Client: A cysteine sits just past a methionine-rich helical stretch at the site I'm studying on Methyltransferase-like 26 isoform X1. The target sequence is: MSNVILMMILLKSLMNSNMCKKINYPSAERNKFYILEVLQKHIDPKIPGKLLEIASGTGQQCVYFASKFPKILFQPSEIEDQMFDSIKAYAVEAISKNVKNPVKIDVNTDPCQWGIDFDYDYVLNVNMFHVTPISCSIGFFKNCSKILKSNGLLFTYGPYANNGVLTPQSNIDFDKHIRQRDPNCGVRDIQDLRHYANECGIILQIIYDLPANNKCLVWKKEVK

My starting design, a 63-residue minibinder with two helices, is: QFTIEQQLEMKKKPKKLLKELEDLLKNKDKMSKKEFKKKSKKVAKKVMKFLKEFQKYQEYLKR

Predicted starting complex, target first:
């Protein structure tokens, strides 16, 4: 029956379309504008460079940032390959062709296993620390410090406590909720993160308070 | 408008429908012409429902 064959052809075409492979997360569409503002304060778009994104999720933010920094090569990554089809679907649409295929990165592993060079100017991480064990926060600084050039910058976006204080109540409720799902998760404290970073020669430079009760922390790898 | 679970289902539905259509063709000679038309019409309704929902999903992704 020709109608059955036509329906099969149509379905195969849809399954292979870039549009079908993408996944869009609404919160990532909202916060990307605020993250971009921080990146633009610290990254000169006229200077070529390399940016590693840890825990890229769907890849929707990576391609957005890449459109604003055409001279910077973006390397997305995830710990699992479940989102790789989505990341690749976004990456192929990058107008400046400056988004690489994703690599599999577990921040607790030796960077020699990541399949990337050790010459990055920037590292970006969005919303990883509070949904992973503390070892991933420690491993992030330890192992990303090895990838970064001297004077390289790291950007870490998410909710944070500071010096034992978590605000407002919605962040307190969120922290309780994620700890109930997994006691190894939780909103991290900036002073604890500073300790881990300092052990690796990475110094907190500035804290941006952003909408939705989130922050972006800007860190710098010292020359030593 | 579309949750992550709903978006993942958009990827699974065409695979399931394609499998139904493939099975229908493999079994064509094992059924009457009337039975084949009936089953084909049932699957076609599922395909049309999916296509309407997929169009809404395409509009969602363009925002």
């Amino acid at each position: 029956m020709s109608n059955v064959i036509l329906m099969m052809i149509l379905l195969k075409s849809l399954m292979n379309s870039n549009m079908c492979k993408k996944i869009n997360y609404p919160s990532a569409e909202r916060n990307k504008f605020y993250i971009l503002e921080v990146l633009q304060k610290h990254i000169d778009p006229k200077i070529p460079g390399k940016l590693l994104e840890i825990a890229s999720g769907t890849g929707q933010q990576c391609v957005y940032f890449a459109s604003k920094f055409p001279k910077i090569l973006f390397q997305p990554s995830e710990i699992e390959d479940q989102m790789f089809d989505s990341i690749k679907a976004y990456a192929v649409e990058a107008i400046s062709k400056n988004v690489k295929n994703p690599v599999k990165i577990d921040v607790n592993t030796d960077p020699c296993q990541w399949g990337i060079d050790f010459d990055y100017d920037y590292v970006l991480n969005v919303n990883m620390f509070h949904v992973t064990p503390i070892s991933c926060s420690i491993g992030f600084f330890k192992n990303c410090s090895k990838i970064l050039k001297s004077n390289g910058l790291l950007f870490t976006y998410g909710p944070y406590a500071n010096n034992g204080v978590l605000t407002p109540q919605s962040n307190i409720d969120f922290d309780k909720h994620i700890r109930q799902r997994d006691p190894n998760c939780g909103v991290r404290d900036i002073q604890d993160l500073r300790h881990y970073a300092n052990e690796c020669g990475i110094i907190l430079q500035i804290i941006y308070d952003l909408p939705a009760n989130n922050k972006c922390l800007v860190w710098k790898k010292e020359v030593k | 408008q579309f949750t992550i679970e709903q978006q993942l289902e958009m990827k699974k539905k065409p695979k399931k429908l394609l499998k139904e259509l493939e099975d229908l063709l493999k079994n064509k000679d094992k059924m009457s012409k009337k039975e084949f038309k009936k089953k084909s019409k049932k699957v076609a309704k599922k395909v049309m429902k999916f296509l309407k929902e997929f169009q809404k999903y395409q509009e969602y992704l363009k925002r």

Consultant: Every structure and outcome here comes from computer prediction, with no laboratory measurement behind it.

Client: Binder F50, in helix 2, rests on target L11. Does F50->W damage binding?

Consultant: It doesn't; predicted binding improves, making this the current lead. Tryptophan reaches both target L11 and L14, so its larger ring probably covers more of that hydrophobic surface.

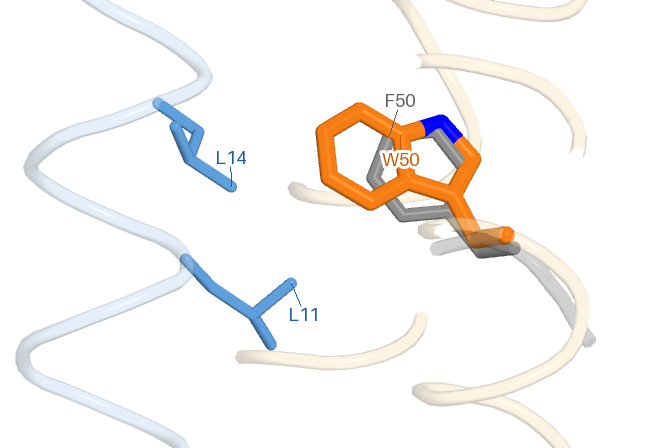
F50->W beside target L11 and L14, with the old side chain gray, the new one orange and target residues blue. These views use one predicted model apiece and draw its polar contacts as dashes; only those that persist from model to model count as bonds in the text.

Client: Binder L61, late in helix 2, touches target M19, K22 and N24. What's the outcome of L61->R?

Consultant: A predicted reduction. Arginine hydrogen-bonds to target Y90 and the K22 backbone, but brings its positive charge near that lysine's. Repulsion and lost packing nearby may outweigh the new bonds.

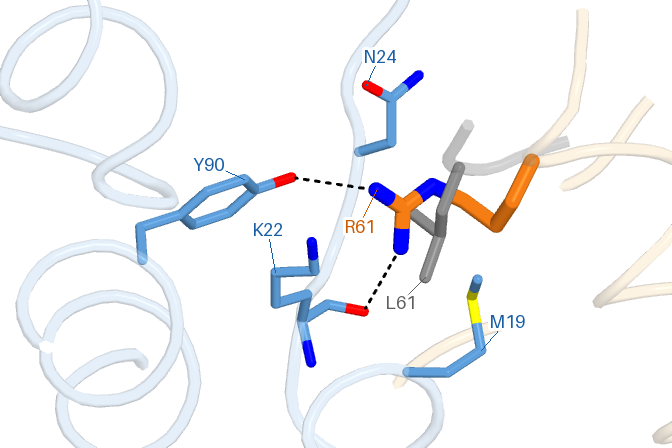
L61->R with target M19, K22, N24 and Y90.

Client: Binder P14, in helix 1, lies against target M15. Following P14->R, how does the design compare with the current lead?

Consultant: It is predicted to bind far worse. No reliable binding arrangement emerges, so there are no contacts to explain why.

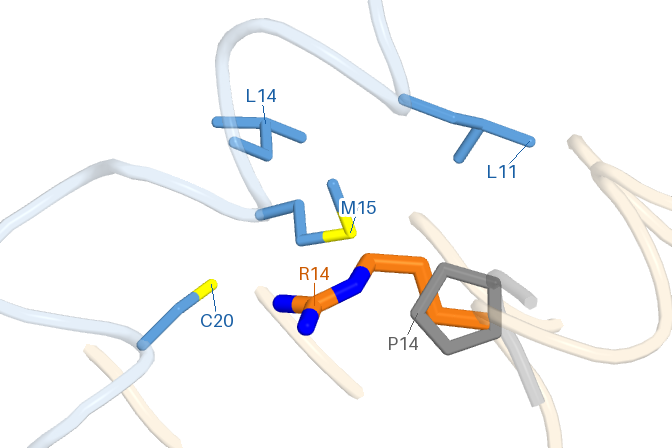
P14->R with target L11, L14, M15 and C20.

Client: Binder Q7, in helix 1, hydrogen-bonds to the backbone of target N24. Up, down or flat for Q7->Y?

Consultant: Sharply down, in the prediction. Tyrosine contacts target K22 and I23 and bonds to the K22 backbone, while binder K11 loses its own bond there. The bulky ring seems to disturb the pairing with this loop.

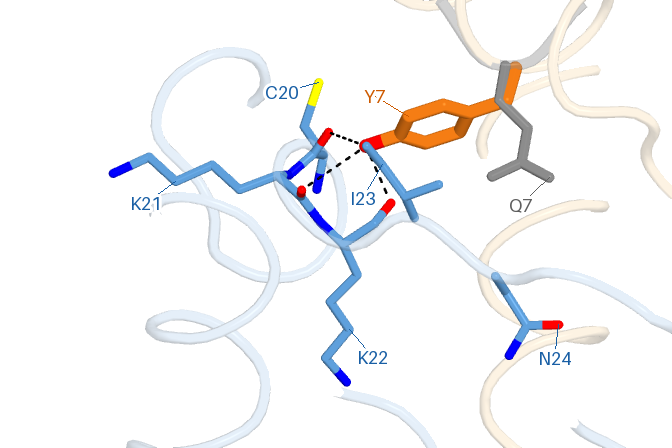
Q7->Y along target C20 through N24.

Client: In binder helix 2, K33 and K37 make no steady contact, and Q58 touches target M19. What's your verdict on K33->D + K37->E + Q58->H?

Consultant: Unfavorable; predicted binding goes down. Histidine still meets target M19, though binder K62 no longer does, and neither acid engages the target. The blame can't be assigned to one mutation.

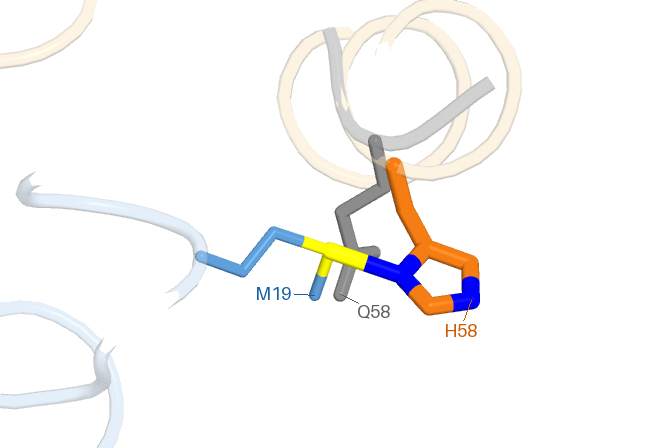
Q58->H beside target M19.

Client: Binder K11 bonds to the backbone of target C20 and K22, P14 touches target M15, and K37 has no steady partner. Does K11->Q + P14->R + K37->E hurt binding?

Consultant: It doesn't; modelled binding improves, and this becomes the current lead. The binder shifts position. Its Q11 keeps the C20 bond, R14 bonds to the target's M15 backbone, and both R14 and K15 form salt bridges with target D85. E37 stays unengaged. Since P14->R fared badly alone, context matters: perhaps removing the nearby charge of binder K11 lets arginine settle.

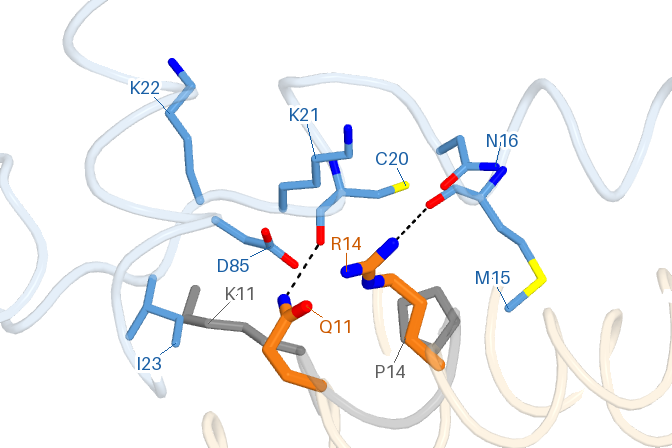
K11->Q + P14->R near target M15, C20 and D85, with the old binder laid onto the new pose.

Client: Binder R14 now engages target M15, C20 and D85. What comes of R14->E?

Consultant: A large predicted reduction, with no dependable docking. Glutamate would put a negative charge opposite target D85, probably turning attraction into repulsion.

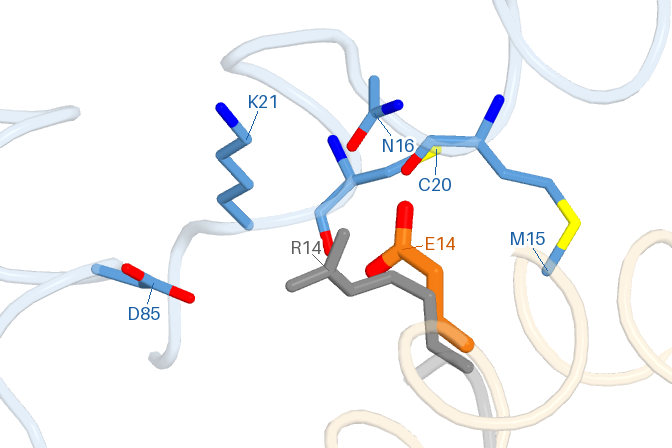
R14->E near target M15, C20 and D85, with the variant laid onto the earlier design's pose.

Client: Binder E5 has no steady contact, F36 touches target M1, V4 and I5, and L61 touches target N24. After E5->M + F36->W + L61->F, how does the design compare?

Consultant: Its expected binding is far worse than the current lead's. It finds no convincing placement, leaving the cause unresolved among the mutations.

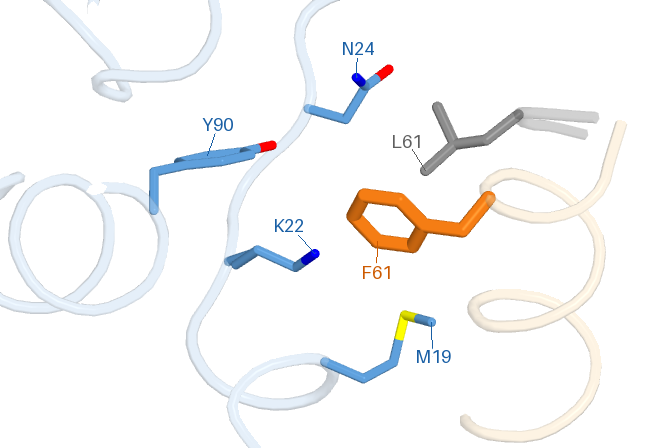
L61->F with target M19, K22, N24 and Y90.

Client: With binder R14 bridging to target D85 and L61 against target N24, is R14->P + L61->M up, down or flat?

Consultant: Far down, as computed. The binder moves, proline touches only target M15, and both salt bridges to D85 disappear. Methionine reaches target M19, K22 and N24. Losing the charge pairs is a plausible cause, though this design doesn't separate the mutations.

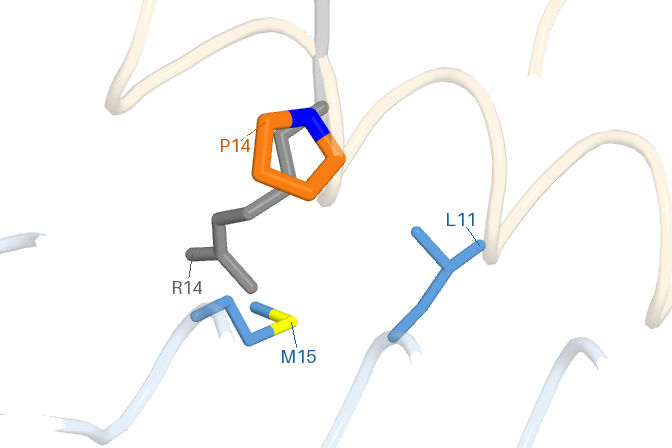
R14->P beside target L11 and M15, with the old binder laid onto the new pose.

Client: Binder Q11 bonds to the target's C20 backbone, F36 covers target M1, V4 and I5, and V43 touches target M8. Your verdict on Q11->E + F36->P + V43->Q?

Consultant: Strongly unfavorable; predicted binding falls. Glutamate loses the backbone bond and sits near the like charge of target D85, whose bridge to binder K15 breaks. The new proline and glutamine hold no steady contacts. Repulsion and lost hydrophobic packing could both contribute.

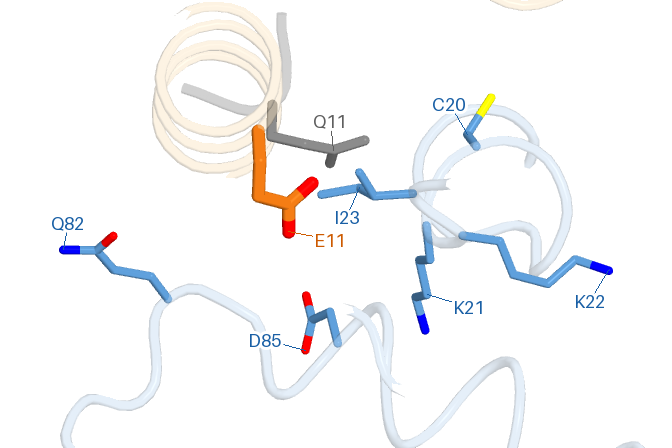
Q11->E with target C20, K21, I23 and D85.

Client: Binder K15 pairs with target D85, and F54 lies on target M19 and C20. Does K15->Y + F54->V weaken binding?

Consultant: It doesn't; predicted binding is stable, and the current lead stays. Tyrosine hydrogen-bonds to target D85, while valine keeps only C20. Both positions may be tolerant, or the effects may cancel.

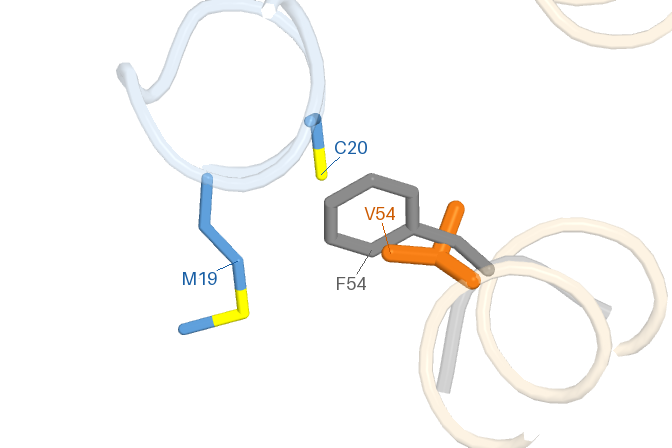
F54->V beside target M19 and C20.

Client: Binder L21, in helix 1, nestles against target M8, L11 and K12. What results from L21->K?

Consultant: A steep predicted reduction. Lysine bonds to the target's M8 backbone but loses L11, and binder L25 loses M8. A charge probably fits poorly on this oily patch, especially beside target K12.

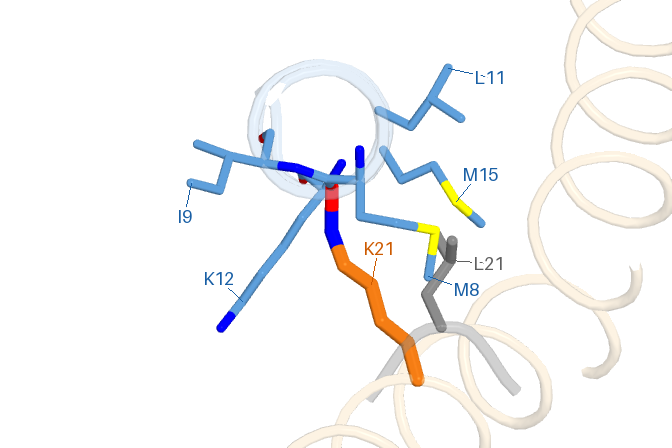
L21->K with target M8, I9, L11, K12 and M15.

Client: Besides its C20 bond, binder Q11 touches target K21 and I23, while K33 touches target M1. Following Q11->V + K33->E, how does the design compare?

Consultant: It is modelled as binding far worse than the current lead, with no trustworthy pose. Valine's side chain cannot make that hydrogen bond, which may matter, but K33->E could contribute too.

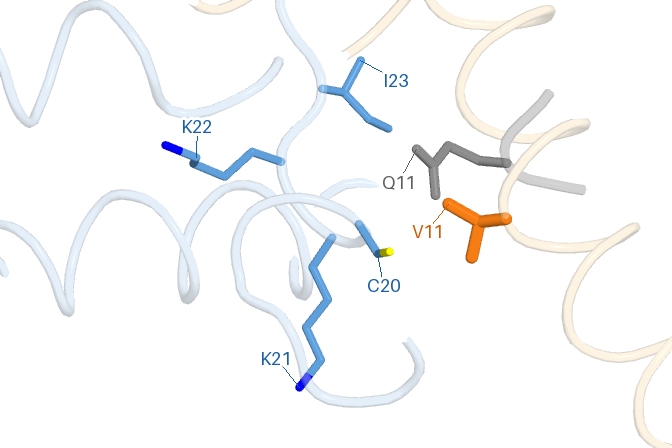
Q11->V along target C20 through I23.

Client: Binder R14 forms a salt bridge with target D85, and E22 forms one with target K12. Up, down or flat for R14->V + E22->W?

Consultant: Down, by prediction. The binder shifts, with valine on target L11 and M15 and tryptophan on target M8. The added hydrophobic contact apparently doesn't repay the two lost bridges.

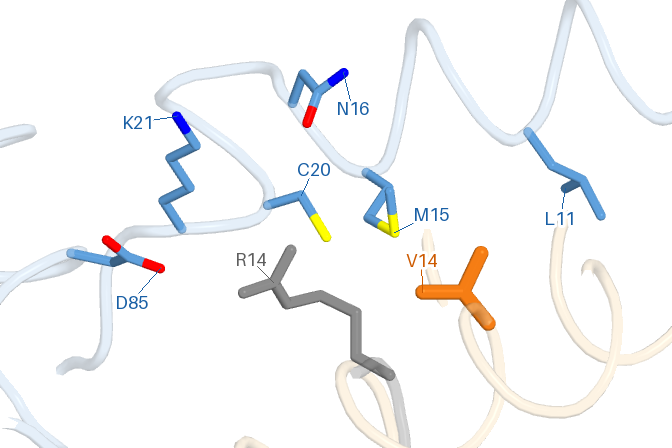
R14->V with target L11, M15, C20 and D85.

Client: Binder L17, in helix 1, touches target M15, and S40, in helix 2, touches target M8. What verdict would you give L17->I + S40->A?

Consultant: Favorable; predicted binding goes up, and this is now the current lead. Both positions keep their partners, while binder L24 gains target M8 and L8 gains target I23, though other contacts are lost. Alanine may suit a helix and a methionine neighbor better than serine, but neither mutation is tested alone.

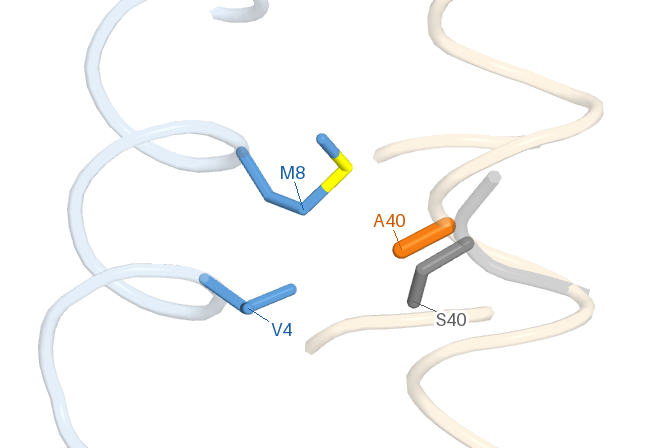
S40->A beside target V4 and M8.

Client: Binder Q11 still bonds to the target's C20 backbone and touches K21 and I23. Does Q11->M damage binding?

Consultant: It does; predicted binding suffers. Methionine lies against all three residues but cannot donate the hydrogen bond. As the only mutation here, it suggests that similar size can't replace glutamine's amide.

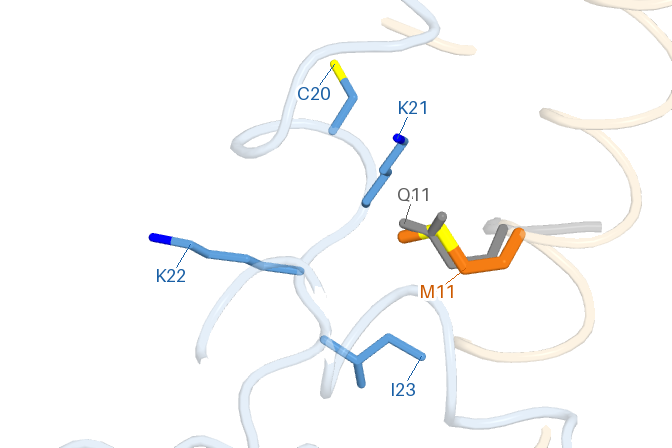
Q11->M along target C20 through I23.

Client: Which design comes out best overall?

Consultant: The one carrying K11->Q + P14->R + L17->I + K37->E + S40->A + F50->W. It is predicted to bind far better than the start, with a confidently modelled interface. Its sequence is: QFTIEQQLEMQKKRKKILKELEDLLKNKDKMSKKEFEKKAKKVAKKVMKWLKEFQKYQEYLKR

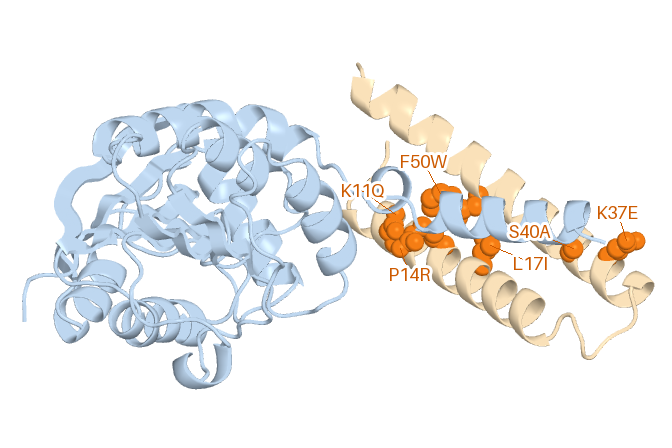
The final complex, with the target pale blue, the binder pale orange and side chains that differ from the start as orange spheres.

Client: So what does this target want from a binder?

Consultant: The predictions favor hydrophobic cover over target M8, L11, L14 and M15, supplied by binder L21, W50 and neighbors such as I17 and A40. Along target C20 through N24, they favor side chains that hydrogen-bond to the backbone, namely glutamines at binder positions 7 and 11. Opposite target D85 they favor R14, though it succeeds only in designs also carrying Q11 and E37. Binder positions 15 and 54 look more forgiving.

They disfavor acids facing target D85, lysine at binder position 21, arginine at 61, tyrosine at 7, and nonpolar replacements for Q11.